Designing a nanobody against Spiribacter SdhE

A tryptophan on a helix near the N-terminus is the most distinctive residue of this site on the FAD assembly factor SdhE from Spiribacter. The binder is a nanobody, with residues numbered sequentially along each chain and not by an antibody scheme. All structures and binding effects here are computed, and none has been measured.

Target sequence: MSEQSRLRWRCRRGTTELDRLLTRFLEADSGGYGALDSDGRGCFERLLSCEDDQLIDWLLNGQPPAEDSLVDLVQRIRAASGLSA

Starting nanobody: EVQLVESGGGLVQPGRSLTLSCAASGFTLDDYVMGWYRQAPGKQRELVAAIFEEYPLIIDSVRGRFTISRDNAKNSIYLQMNSLRPEDTALYYCARGESEGYGESAYDYWGQGTQVTVSS

In the starting model, the binder's Val33, Ala50, Phe52, Tyr55 and Leu57 surround that tryptophan, target Trp9. Binder Glu53, Glu100 and Arg63 form salt bridges with target Arg6, Arg8 and Asp53, respectively. Each variant is made from, and compared with, the parent sequence, meaning the best design so far.

1. What does L57V do in CDR2? Prediction: It is harmful. Valine still touches target Trp9, Arg12 and Arg13, so no lost contact explains the result, though the shorter side chain may fit less snugly. Leu57 stays.

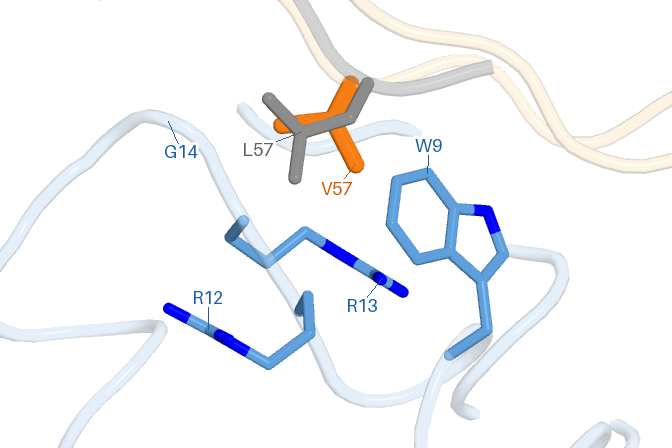
L57V is shown with the old side chain in gray, the new one in orange, and target Trp9, Arg12, Arg13 and Gly14 in blue. Only one of the repeated predictions is pictured each time, with dashes for its possible hydrogen bonds; a bond that most other predictions lack is treated as absent in the text.

2. How does S99T fare in CDR3? Prediction: The variant comes out ahead and becomes the parent sequence. Serine lies against target Met1, whereas threonine meets Trp9, perhaps helped by its extra methyl group. Binder Gly101 also gains a backbone hydrogen bond to target Arg12, while binder Glu100 loses its packing against target Ser5.

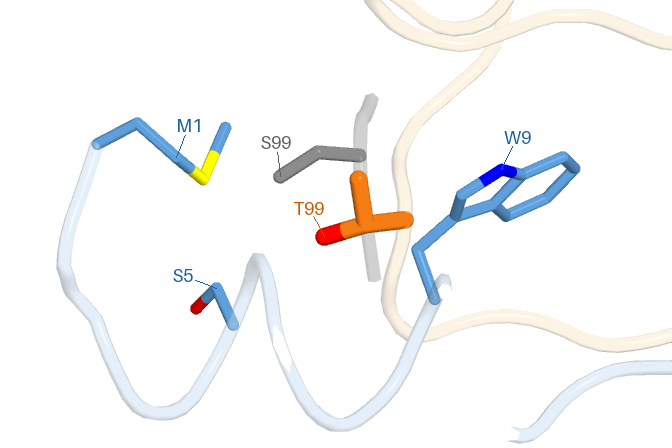
S99T with target Met1, Ser5 and Trp9.

3. What happens with E100D in CDR3? Prediction: The mutation is harmless but brings no gain, and is not kept. Glutamate makes a hydrogen bond to target Ser5 and a salt bridge with Arg8, while the shorter aspartate holds no lasting contact. Those polar links apparently contribute little.

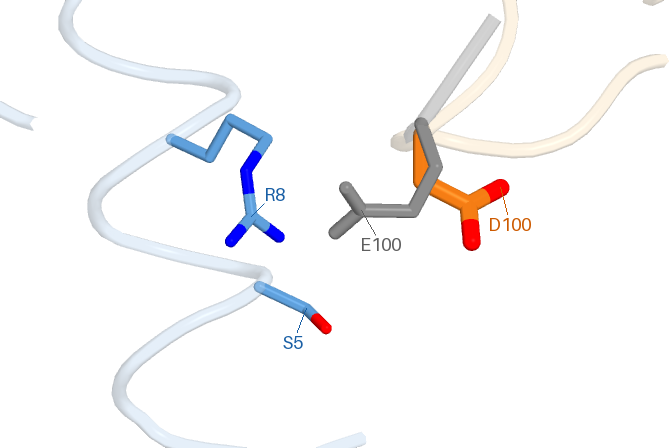
E100D with target Ser5 and Arg8.

4. How do D31V in CDR1 and T99M and E100T in CDR3 fare together? Prediction: They come out behind and are dropped. Binder Met99 extends beyond target Trp9 to Met1, Ser5 and Arg6, but Thr100 gives up glutamate's polar links, and the Gly101 hydrogen bond disappears. Binder position 31 only grazes target Met1 either way. No single mutation can be blamed.

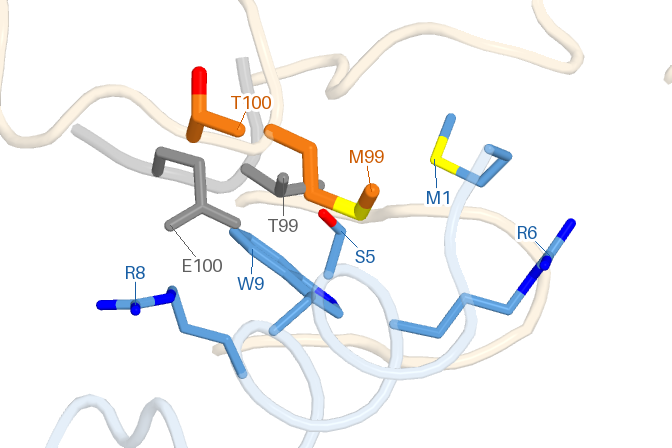
T99M and E100T with target Met1, Ser5, Arg6, Arg8 and Trp9.

5. What about D31N with Y55N and I59R in CDR2? Prediction: The combination is very harmful. Binder Asn55 keeps the backbone hydrogen bond to target Trp9 but loses tyrosine's packing against Arg6, Trp9 and Arg10. Binder Asn31 now rests on target Met1, and position 59 stays marginal. Binder Asp60 shifts its hydrogen bonding from target Thr15 to Gly14, and Tyr102 reaches target Thr23 and Glu27. The missing ring is a plausible cause, though this variant does not isolate it.

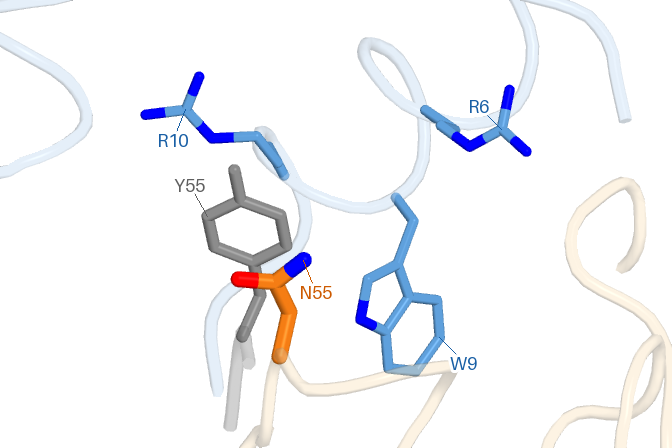
Y55N with target Arg6, Trp9 and Arg10.

6. What is the effect of L57G? Prediction: This variant falls far behind. Leucine covers target Trp9, Arg12, Arg13 and Gly14, and with glycine the binder cannot be placed reliably. Removing the side chain probably leaves a gap and loosens the backbone.

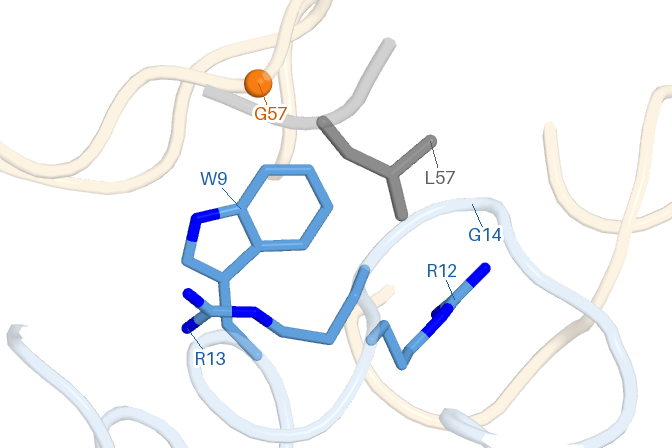
L57G with target Trp9, Arg12, Arg13 and Gly14.

7. How does F52K fare in CDR2? Prediction: It is strongly harmful. Lysine keeps contact with target Met1 and Trp9 and adds a hydrogen bond to Ser5. However, binder positions 52 and 53 both stop packing against target Arg6, and the Gly101 hydrogen bond is lost. A positive charge probably suits this arginine-rich helix less than a nonpolar group does.

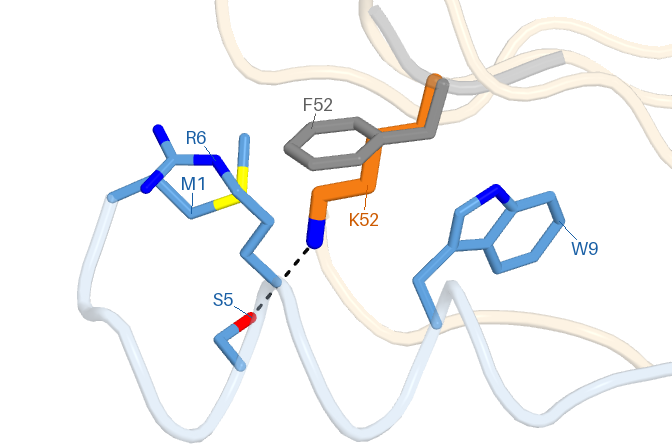
F52K with target Met1, Ser5, Arg6 and Trp9.

8. What comes of combining F52L and L57W with Y102V in CDR3? Prediction: The set is helpful, and all three enter the parent sequence. Binder Leu52 retains phenylalanine's partners. Trp57 covers the same residues as leucine and adds a hydrogen bond to the backbone of target Arg13, something an indole NH can do and leucine's side chain cannot. Val102 touches target Trp9 as well as Arg12. Elsewhere, binder Asp31 gains a salt bridge with target Arg6, while Tyr55 leaves that arginine and Gly101 loses its hydrogen bond. This variant alone cannot divide the credit.

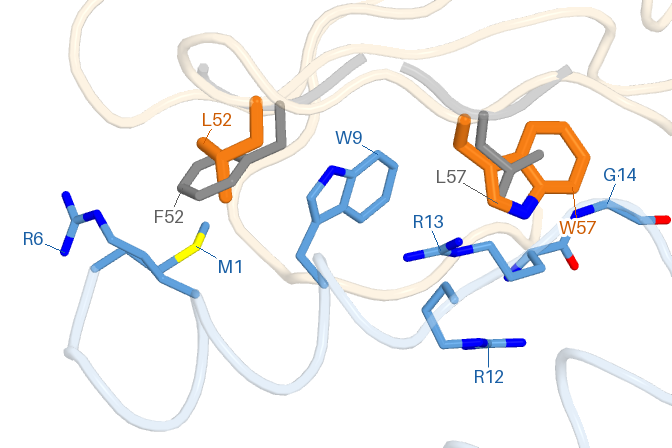
L57W and F52L with target Met1, Arg6, Trp9, Arg12, Arg13 and Gly14.

9. What does I58W do in CDR2? Prediction: The variant comes out far behind. Isoleucine only brushes target Gly14, and tryptophan merely skims Gly14 and Asp52. Meanwhile, binder framework residues Asp60 and Arg63 lose their packing against target Thr15 and Asp52, respectively. The bulky ring may disturb this edge of the interface.

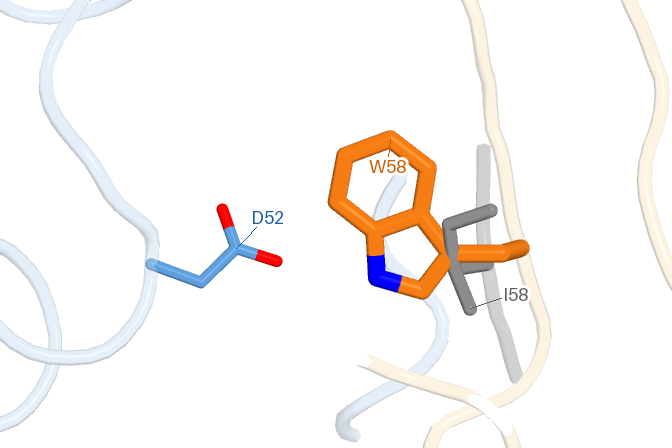
I58W with target Asp52.

10. How does E100M compare? Prediction: It comes out about level, so Glu100 stays. Methionine gives up the salt bridge with target Arg8 and lies against Met1 and Trp9, while binder Asp31 loses its bridge to target Arg6. Again, the charge at position 100 appears dispensable.

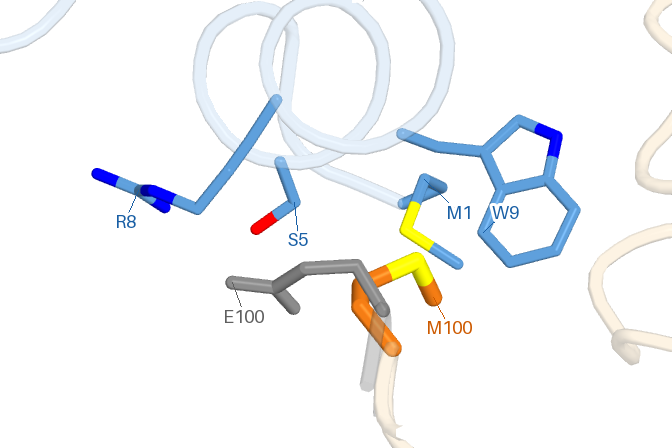
E100M with target Met1, Ser5, Arg8 and Trp9.

11. What happens with E98D in CDR3? Prediction: This mutation is helpful and joins the parent sequence. Glutamate hardly reaches target Met1 and aspartate has no stable contact, so the effect is probably indirect. Binder Glu53 gains packing against target Met1, Tyr55 returns to target Arg6, and Asp60 forms a backbone-to-backbone hydrogen bond with target Gly14. In exchange, binder Asp31 and Leu52 let go of Arg6, and Asp60 stops packing against target Thr15. These trades do not clearly explain the gain.

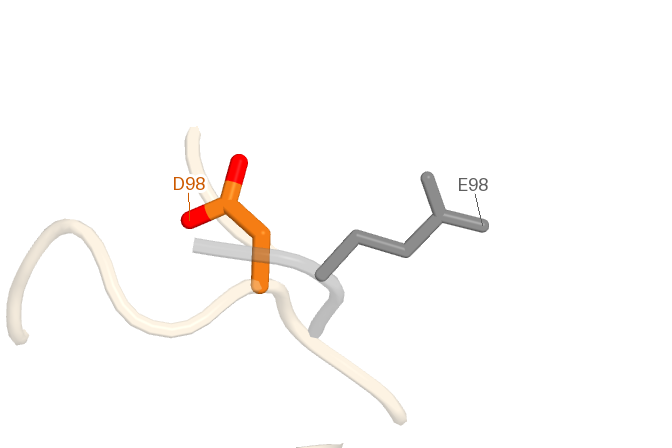
E98D, with no target residue close enough to draw.

12. What is the effect of Y55Q? Prediction: It is very harmful. Tyrosine lies against target Arg6 and Arg10, whereas glutamine lies against Trp9 and Arg10, and both make the backbone hydrogen bond to Trp9. Binder Glu53 also loses target Met1. A flexible amide probably cannot replace the broad face that an aromatic ring offers to arginines.

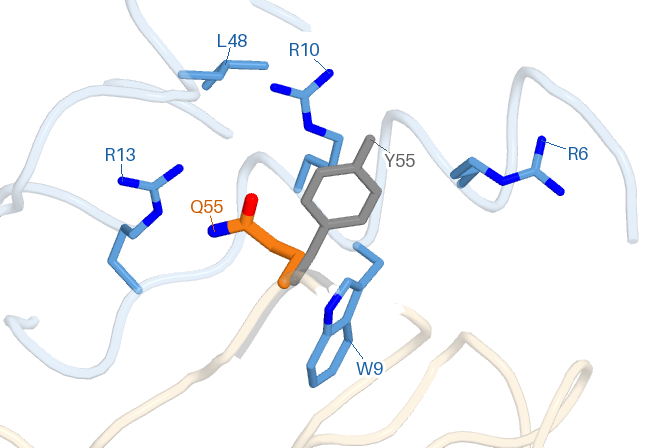
Y55Q with target Arg6, Trp9, Arg10, Arg13 and Leu48.

13. How does L52G fare? Prediction: The variant lands far behind. Leucine rests against target Met1 and Trp9, and without it the model finds no dependable binding arrangement. Nonpolar bulk seems necessary here.

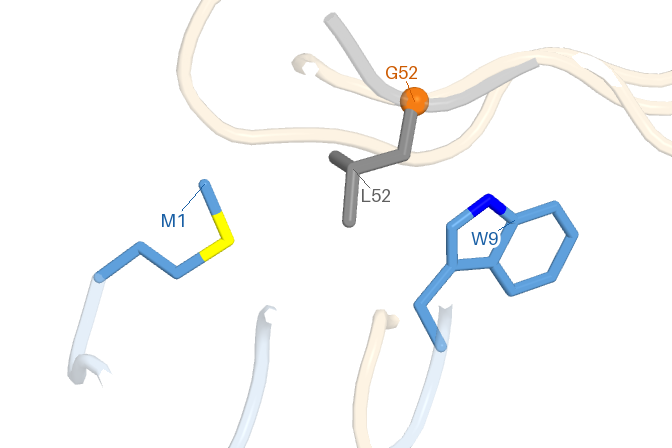
L52G, laid onto the parent's pose, with target Met1 and Trp9.

14. What does Y55D do? Prediction: The mutation is strongly harmful. Tyrosine contacts target Arg6, Trp9 and Arg10, but with aspartate the binder's placement is uncertain. Although an acid might seem to suit nearby arginines, charge apparently does not make up for the ring.

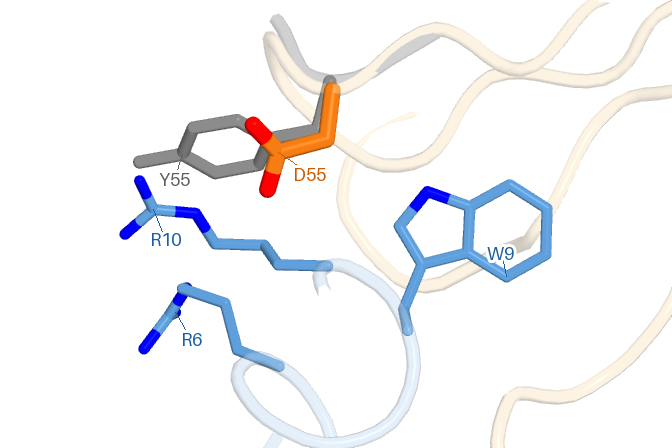
Y55D, laid onto the parent's pose, with target Arg6, Trp9 and Arg10.

15. What about D31L, L52F and Y55T together? Prediction: They come out far behind. The modelled complex is too uncertain to assign new contacts. In the parent sequence, binder Asp31 only grazes target Met1, and Phe52 is accommodated in earlier designs. Suspicion therefore falls on losing Tyr55, although that mutation is not isolated.

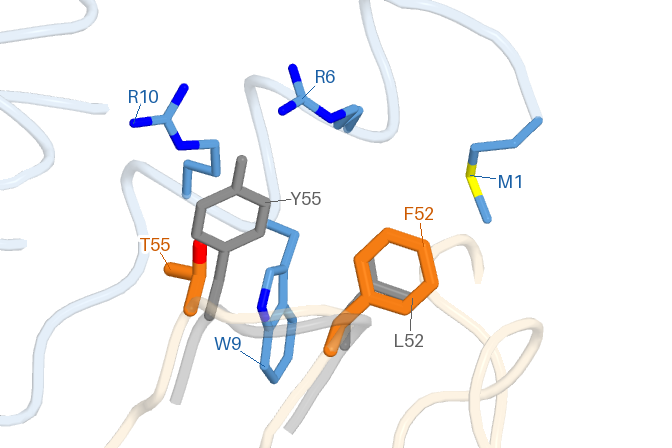
Y55T and L52F with target Met1, Arg6, Trp9 and Arg10.

16. How does W57L compare? Prediction: It is harmful, so Trp57 stays. Leucine touches the same target residues but cannot keep the hydrogen bond to the Arg13 backbone. Binder Asp60 trades its bond with target Gly14 for packing against Thr15, and binder Val102 loses target Trp9. This single reversal supports a contribution from Trp57 itself.

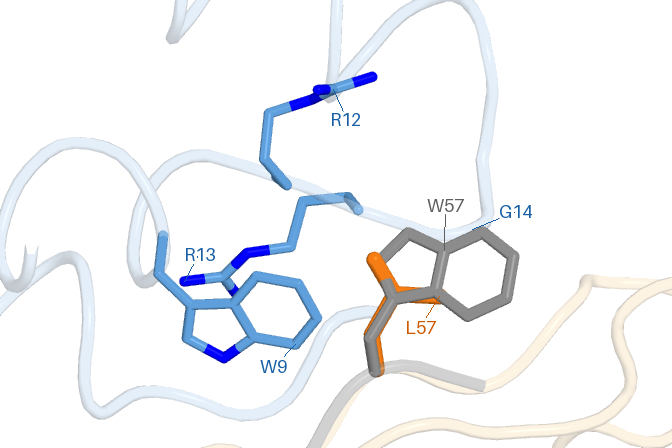
W57L with target Trp9, Arg12, Arg13 and Gly14.

The best design overall is variant 11, which carries F52L, L57W, E98D, S99T and Y102V. It comes out far ahead of the starting nanobody in the prediction, and its interface is modelled with confidence.

Final nanobody: EVQLVESGGGLVQPGRSLTLSCAASGFTLDDYVMGWYRQAPGKQRELVAAILEEYPWIIDSVRGRFTISRDNAKNSIYLQMNSLRPEDTALYYCARGDTEGVGESAYDYWGQGTQVTVSS

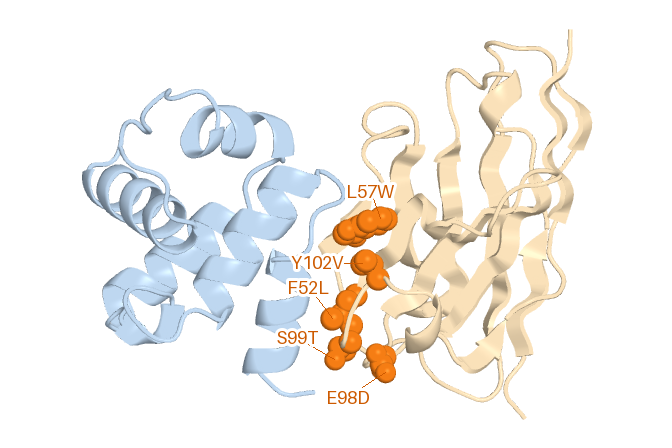
The whole final complex, with the target in pale blue, the binder in pale orange, and side chains that differ from the start as orange spheres.

What does this target want from a binder? The predictions favor a nonpolar surround for target Trp9, supplied by binder Val33, Ala50, Leu52, Trp57 and Val102, with CDR2 carrying much of the interface. They favor leucine or phenylalanine at position 52, tyrosine at 55 against target Arg6 and Arg10, and tryptophan at 57 for both coverage and a hydrogen bond to the target backbone. In CDR3, Thr99 and Asp98 are preferred, possibly for indirect reasons, while position 100 tolerates aspartate or methionine. The salt bridges from binder Glu53 and Arg63 remain in the final model, but neither residue is tested by mutation. The predictions argue against shrinking position 57, placing glycine or lysine at 52, crowding 58 with tryptophan, or exchanging the ring at 55 for a smaller polar side chain.